# Nanobody replacements at the surface of a DUF1905 protein

The target was a DUF1905 domain-containing protein from Erythrobacteraceae, possibly just one domain of it: MSREVHFTASIETVFIEVGFDPAWFVTLPPAAAAEITAITLASGARRAFGAVKVEARIGGSEWKTQLNAGADTWTLPIKKPVRLAEGLTSGVPLAVSLKVL

The starting binder was a nanobody (VHH): QVQLVESGGGLVQAGGSLRLSCAASGNILSNSYMGWYRQTPGSQRELVATIKIRSSNYAGNTNYVDSVKGRFTISGDNAKNTVYLQMSSLKPEDTAVYYCNLFRRLGSDDDYDLYWGQGTQVTVSS

The predicted pose of the binder on its target:
């Protein structure tokens, strides 16, 4: 059974803390968010704190991380090494694959 | 797990005031930031104000975008894990969806937790 979800989303950035880079993330579009939620309910993968562990893939980079819950969706943080390795740019559409762990 | 519940948005005439609230629940650790961000269609979310919550030195841990300095005040209530945005002297340019977030850095890399509320509409009529 596939536990993978694929989507396109634009990278968002927000400034949080003086002296640090902005936070980089994508917000899952509605269909992808619904797929993740369905997989977590069927498999019991959801943690007690509402986080969902995933293996994310963008381009040639794969890494383990977790999705953070939001209102009616999920947020995927983009780590700096991935951002640099893949040459990612804020505001540009990005193909993302997630495998629920 | 963190949930954010926003309230206080609405329609107001220019020059008026509104107070937004954002209550955070769940396992909230020290050195977390909460903040208010706003977004208009076609743009990314823009910083309005942030505050470092649950720190031993709360004062001086706020930050504002220049366009709201002197008009907006962010404050917190550690006992309720709630932050407020008092908005005064509102202008039509302040019209946007206002989002609350909670951010916690997990290390020296860009490794962090970031949670968003649902957003609340603020509309300032001229």
């Amino acid at each position: 059974m596939s536990r993978e979800v694929h989507f396109t989303a634009s990278i968002e950035t927000v400034f949080i803390e003086v002296g640090f880079d902005p936070a980089w993330f994508v917000t899952l579009p509605p269909a992808a968010a619904a797929e993740i939620t369905a997989i977590t309910l069927a498999s019991g993968a959801r943690r007690a704190f509402g986080a969902v562990k995933v293996e994310a893939r963008i381009g040639g980079s794969e890494w383990k991380t977790q999705l953070n819950a939001g209102a009616d969706t999920w947020t995927l943080p983009i780590k700096k090494p991935v951002r640099l390795a893949e040459g990612l740019t804020s505001g540009v559409p990005l193909a993302v694959s997630l495998k629920v762990l | 797990q963190v949930q954010l519940v926003e309230s206080g948005g609405g329609l107001v005439q220019a020059g008026g005031s509104l107070r937004l609230s954002c209550a955070a629940s769940g396992n909230i650790l020290s050195n977390s930031y909460m903040g208010w961000y706003r977004q208009t269609p076609g743009s990314q979310r823009e910083l309005v104000a942030t505050i470092k919550i649950r720190s031993s030195n709360y004062a001086g841990n706020t930050n504002y975008v220049d366009s709201v300095k002197g008009r907006f005040t962010i404050s917190g209530d550690n006992a309720k894990n709630t932050v407020y945005l008092q908005m005064s002297s509102l202008k039509p340019e302040d019209t946007a969806v206002y989002y609350c977030n909670l951010f916690r850095r997990l290390g020296s890399d860009d490794d962090y937790d970031l949670y968003w509320g649902q957003g609340t509409q603020v509309t300032v009529s001229s």

The site consisted mostly of strands and loops. Binder framework residues Y37, L47 and W116 covered target V14, F15 and F25, while Y33 in CDR1 met target I16 and E17. CDR3 reached across target A23, N68 and P77 to the basic pair K79 and K80.

Numbering is sequential along each chain rather than by an antibody scheme, and residues belong to the binder unless assigned to the target. All structures and binding changes here were computational predictions, not experimental observations. Each step began from the baseline, the best design so far, and only improvements were carried forward.

## Step 1: N to Q at position 27, Y to P at position 112

N27 had no stable contact, whereas Y112 lay against target A23 and P77 and hydrogen-bonded to the backbone of target W24. Predicted affinity fell sharply, and no reliable pose emerged. Proline may have distorted a contacting stretch of CDR3, although neither replacement was tested alone.

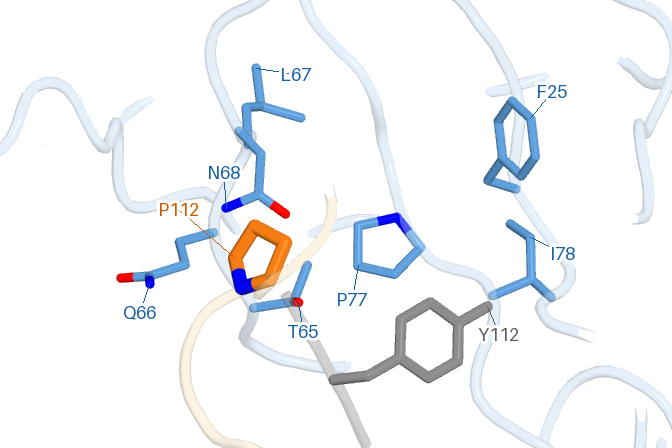
Y to P at position 112, overlaid on the earlier pose, with the old side chain gray, the new one orange and target residues including F25 and P77 blue. Each close-up shows one of several predicted models, with close polar atoms joined by dashes; some don't hold up in repeat predictions, and the text doesn't count them.

## Step 2: D to R at position 111, D to P at position 113

D111 grazed target K79, and D113 brushed target Q66 and N68. Together, the replacements were predicted to weaken binding greatly. The binder could not be placed with confidence. Either a proline-constrained backbone or positive charge near target K79 might have been responsible.

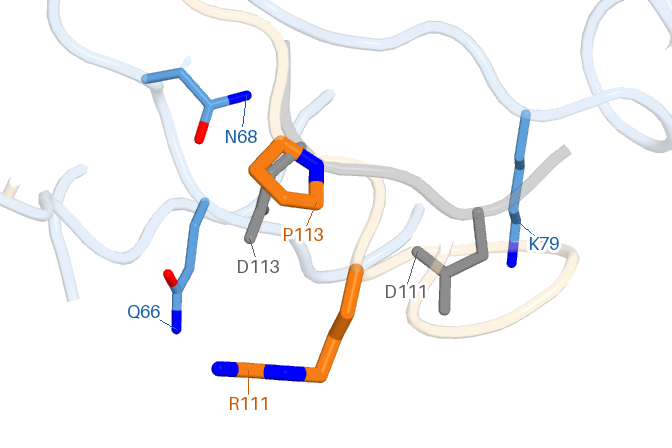
D to R at position 111 and D to P at position 113, with target Q66, N68 and K79.

## Step 3: F to V at position 103, R to Y at 105, D to W at 110, D to G at 113

F103 touched target I16 and A23, while R105 formed a salt bridge with target E17 and rested on target F20. D110 met target K79 and K80, and D113 skimmed target Q66 and N68. Computed binding stayed about level.

V103 retained only target I16, and Y105 and G113 made marginal contacts, but W110 added target P81. Gains elsewhere, including a hydrogen bond from N61 to target E17, may have offset the losses.

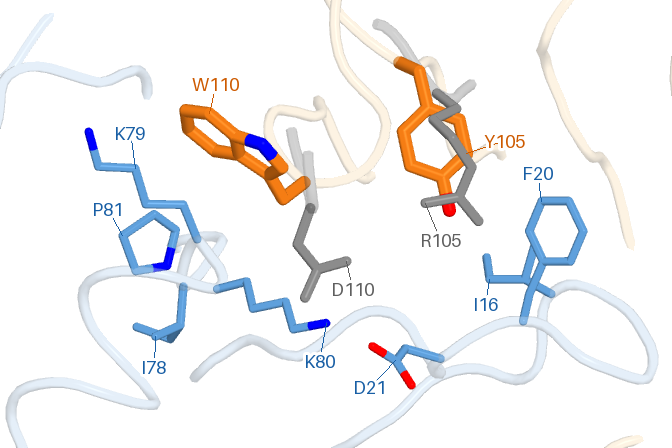
D to W at position 110 and R to Y at position 105, with target I16, F20, K79, K80 and P81.

## Step 4: L to F at position 114, Y to G at position 115

L114 sat against target F25, and its backbone hydrogen-bonded to target N68, which Y115 also touched. Computed binding went down steeply, leaving no dependable pose. Glycine removes the side chain and loosens the backbone, so it plausibly destabilized this end of CDR3.

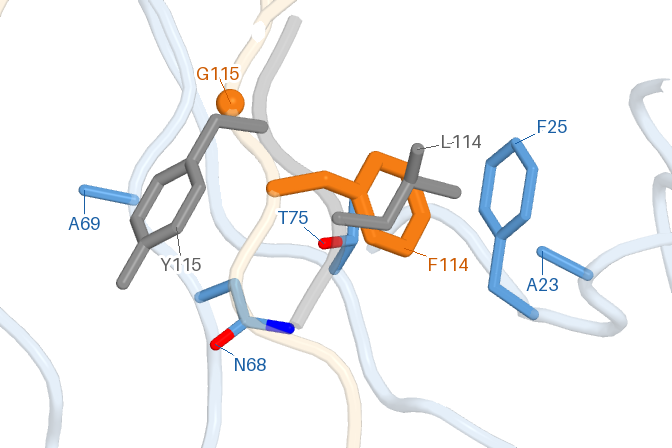
L to F at position 114 and Y to G at position 115, near target F25 and N68.

## Step 5: L to F at position 114, Y to W at position 115

The same residues, facing target F25 and N68, were replaced again. Predicted affinity was essentially unchanged. F114 kept its contacts and added target A23, T75 and P77, while W115 stayed on target N68, although some neighboring contacts disappeared. This tolerance of F114 implicated glycine in step 4.

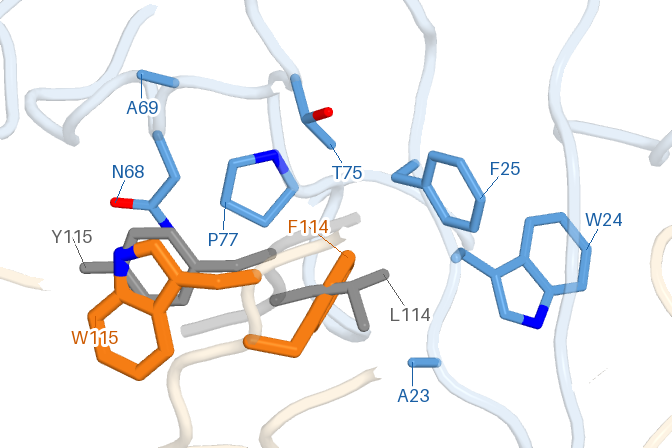
L to F at position 114 and Y to W at position 115, with target A23, F25, N68 and P77.

## Step 6: F to I at position 103, D to N at position 110

F103 had covered target I16 and A23, and D110 had met target K79 and K80. There was little change in computed binding. I103 contacted target V14 and I16, while N110 hardly reached target K80. A branched hydrophobe apparently could stand in for the ring.

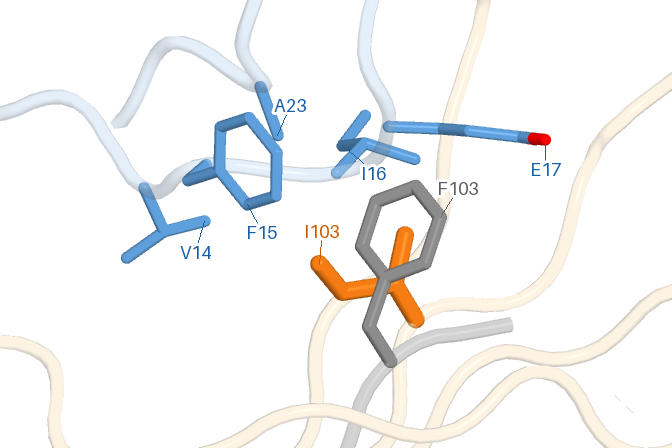
F to I at position 103, beside target V14, I16 and A23.

## Step 7: Y to I at position 112

Y112 contacted target A23, P77 and the W24 backbone. Predicted affinity held steady with isoleucine, which preserved both nonpolar contacts but lost the hydrogen bond. That bond seemed dispensable, though a new one from R105 to the backbone of target D21 may have compensated.

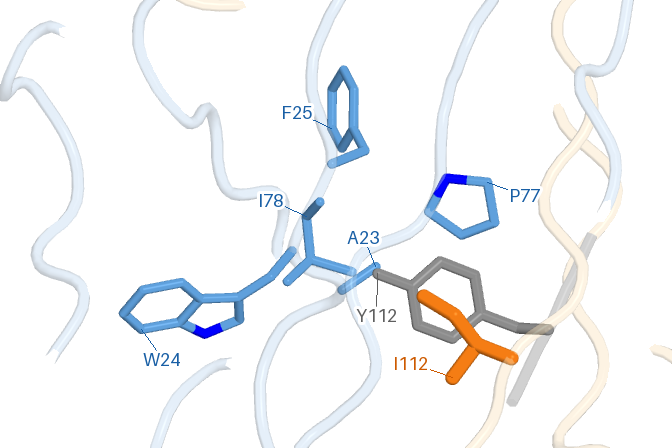
Y to I at position 112, with target A23, W24 and P77.

## Step 8: D to R at position 111

D111, only lightly touching target K79, was now replaced alone. Computed binding remained about the same. R111 found no lasting partner, and its tolerance here made proline the likelier cause of the loss in step 2.

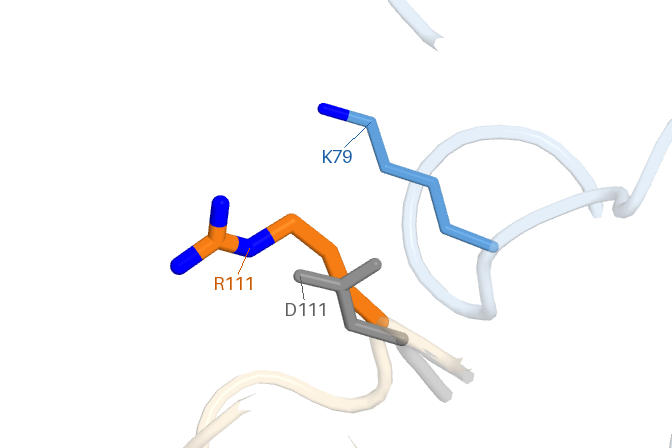
D to R at position 111, near target K79.

## Step 9: Y to M at position 112

Methionine replaced the tyrosine that met target A23, P77 and the W24 backbone. Predicted affinity increased, and this became the baseline.

M112 retained target A23 and P77. Elsewhere, D109 gained a salt bridge with target K79, T50 a hydrogen bond to the target I16 backbone, and Y115 one to target N68. The flexible hydrophobic side chain may have let the surrounding interface settle more favorably.

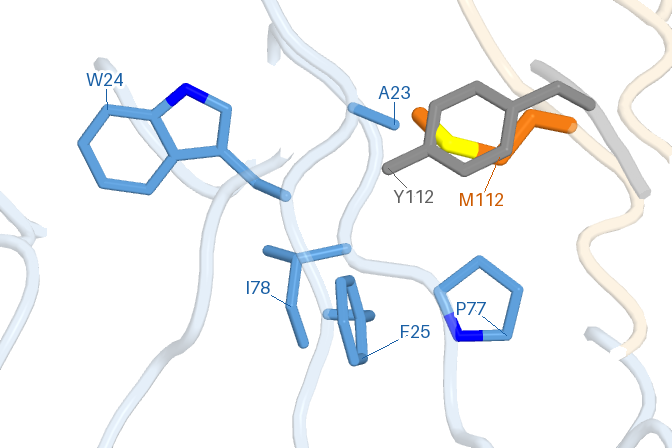
Y to M at position 112, with target A23, W24 and P77.

## Step 10: F to K at position 103, D to Y at position 110

F103 rested on target I16 and A23, while D110 touched target K80 and sat near the likewise negative target D21. Predicted affinity was much lower, with no trustworthy pose. Placing a charged lysine on a nonpolar patch was a likely cost, though the tyrosine could have contributed.

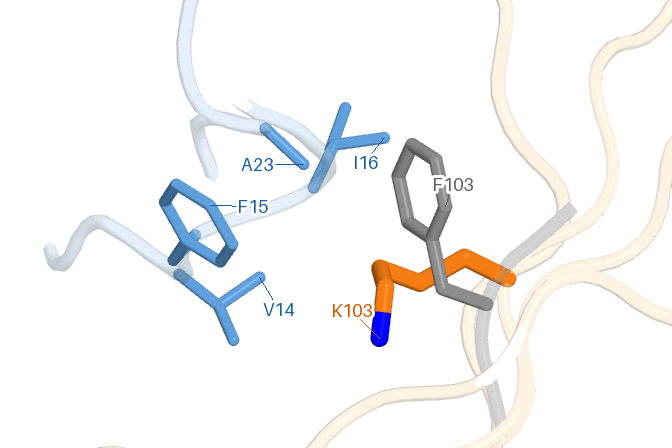
F to K at position 103, near target V14, I16 and A23.

## Step 11: Y to D at position 33, R to K at position 105

Y33 lay against target I16 and E17, hydrogen-bonding to the latter, and R105 touched target F20. The pair was predicted to weaken binding severely.

K105 kept target F20, but D33 put negative charge beside target E17. The pose shifted, and although K52 paired with target E17, the D109 salt bridge vanished. Repulsion and the missing ring probably both mattered.

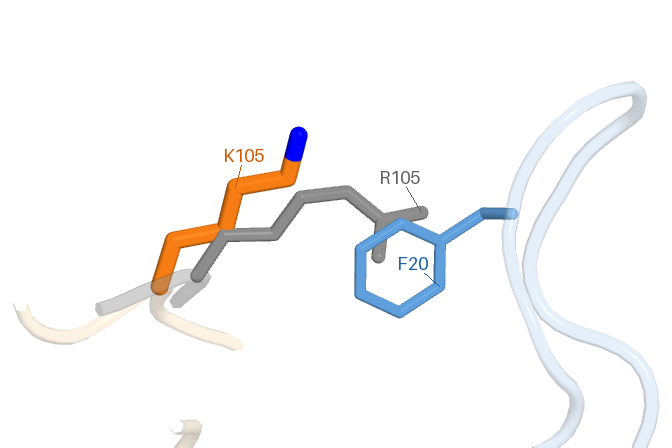
R to K at position 105 beside target F20, with the old binder overlaid on the new pose.

## Step 12: D to K at position 111

D111 made only glancing contact with target T65 and K79. Computed binding dropped sharply. K111 had no steady partner, D109 lost its salt bridge to target K79, and D110 moved from target K80 to P81.

Arginine had been tolerated here before that bridge existed. Positive charge may therefore have become costly only in the M112 baseline, though lysine and arginine could also simply differ.

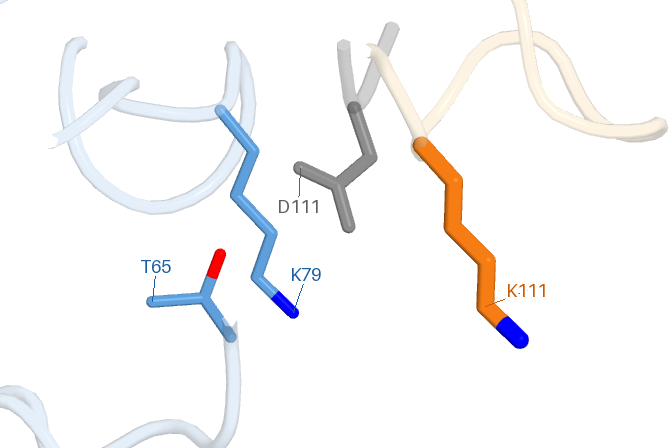
D to K at position 111, with target T65 and K79.

## Step 13: R to Q at position 105, D to S at position 109

R105 leaned on target F20, and D109 paired with target K79. A large decrease in predicted affinity followed, and the pose was uncertain. Serine cannot form that salt bridge, which offered a plausible explanation without excluding the glutamine.

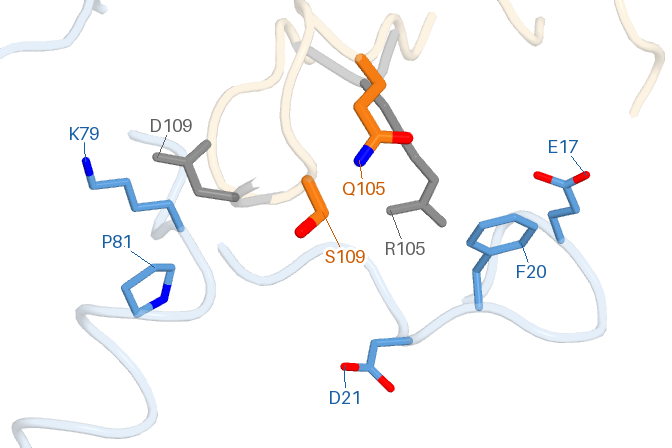
R to Q at position 105 and D to S at position 109, overlaid on the earlier pose near target F20 and K79.

## Step 14: Y to F at position 33, D to P at position 109

Y33 touched target I16 and hydrogen-bonded to target E17, while D109 bridged to target K79. Computed binding went down. F33 still touched target E17 but lacked the bonding hydroxyl, and P109 had no stable contact. R105 regained its salt bridge to target E17, apparently too little to offset the lost polar interactions.

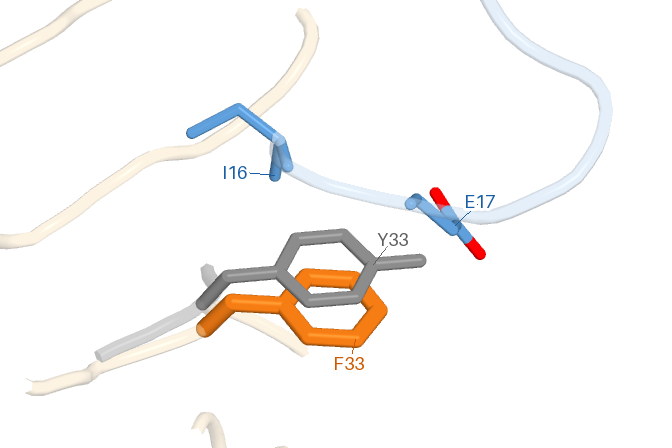
Y to F at position 33, with target I16 and E17.

## Step 15: L to R at position 114

L114 held target F25 through its side chain and target N68 through its backbone. Arginine was predicted to weaken binding greatly, and no convincing pose remained. Since phenylalanine had fitted in step 5, charge on a hydrophobic surface was a likelier problem than bulk.

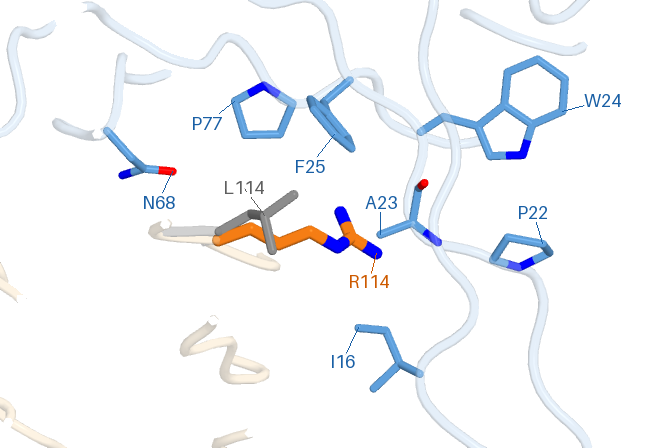
L to R at position 114, overlaid on the earlier pose near target A23, F25 and N68.

## Step 16: D to Q at position 110, D to L at position 113

D110 touched target K80 close to target D21, and in this baseline D113 hydrogen-bonded to target Q66 and N68. Predicted affinity was higher, so both replacements were kept.

Q110 stayed on target K80, L113 rested on target Q66, and W116 gained a backbone-to-backbone hydrogen bond with target A69. Relief of repulsion may have helped, but earlier combinations that neutralized position 110 had brought no gain, so neither replacement could take sole credit.

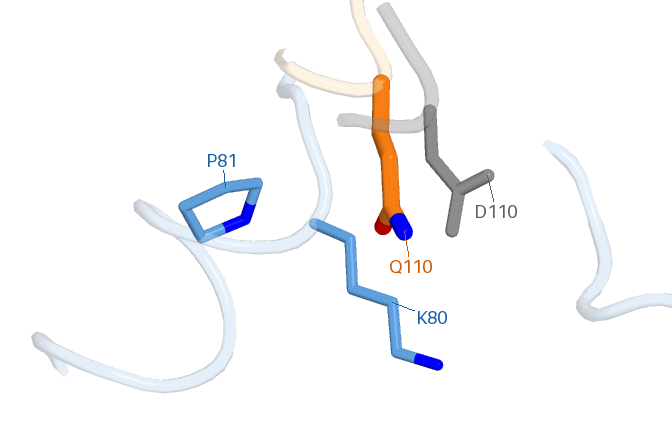
D to Q at position 110, with target K80 and P81.

## Step 17: N to R at position 31, S to A at 32, M to F at 112, L to T at 113

N31 and S32 had no persistent contacts. M112 covered target A23 and P77, and L113 met target Q66. Computed binding went up, and all four replacements entered the baseline.

F112 added target I78, T113 retained target Q66, and R31 and A32 still lacked steady partners. N63 also reached target F15. Broader hydrophobic contact at position 112 was a reasonable explanation, though it was not isolated.

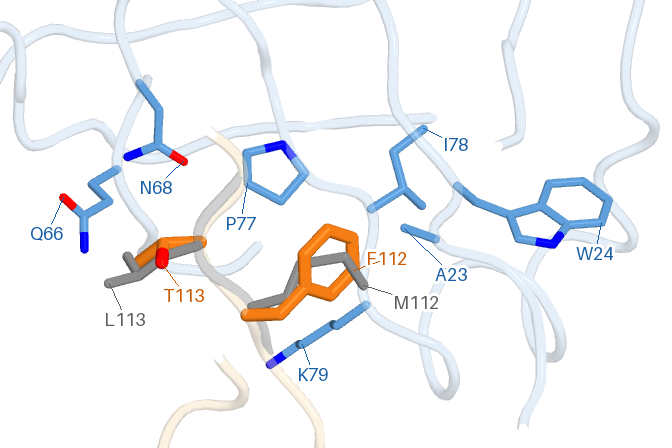
M to F at position 112 and L to T at position 113, with target A23, Q66, P77 and I78.

## Step 18: Y to L at position 33, F to I at position 103

Y33 engaged target I16 and E17, and F103 covered target I16 and A23. Predicted affinity decreased steeply. L33 scarcely reached target I16, I103 lost target A23, and the salt bridge from R45 to target E12 disappeared. Because I103 had been tolerated in step 6, losing the tyrosine was the stronger suspect.

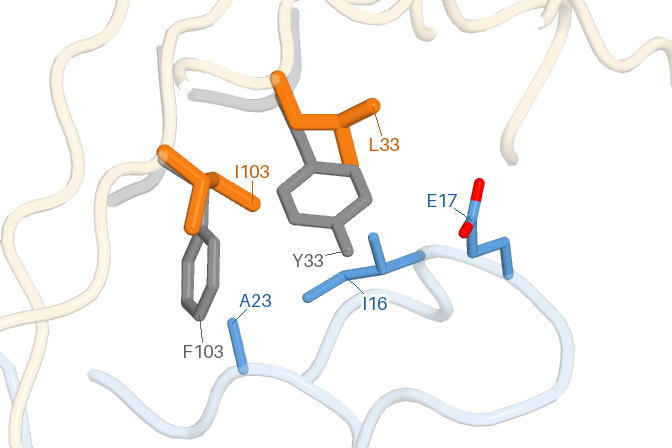
Y to L at position 33 and F to I at position 103, with target I16, E17 and A23.

## The resulting design

The best design came from step 17, with far higher predicted affinity than the start: QVQLVESGGGLVQAGGSLRLSCAASGNILSRAYMGWYRQTPGSQRELVATIKIRSSNYAGNTNYVDSVKGRFTISGDNAKNTVYLQMSSLKPEDTAVYYCNLFRRLGSDQDFTLYWGQGTQVTVSS

It carried R31, A32, Q110, F112 and T113.

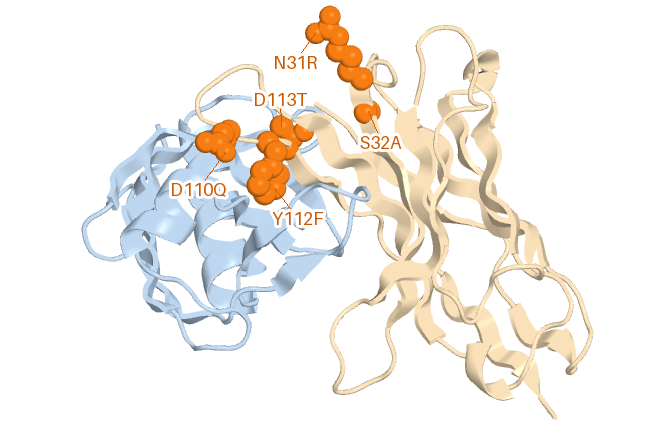
The final complex, with the target pale blue, the binder pale orange and side chains differing from the start as orange spheres.

## What this target wanted from a binder

The predictions favored a hydrophobic center, with position 103 on target I16 and A23, position 114 on target F25, and position 112 on target A23 and P77. At 112, methionine improved on tyrosine, isoleucine did not, and phenylalanine featured in the best combination. Framework Y37, L47 and W116 extended this surface but were never varied.

Around that center, the favored designs kept Y33 with its ring and hydroxyl against target E17, an acidic D109 opposite target K79, and an aromatic residue at 115 on target N68. Uncharged residues at 110 and 113 were preferred in combination.

The predictions argued against positive charge at 114, probably also at 103, and against lysine at 111 once the D109 salt bridge had formed. Proline at 109, 112 or 113 and glycine at 115 also looked best avoided, although each was tested only alongside another replacement.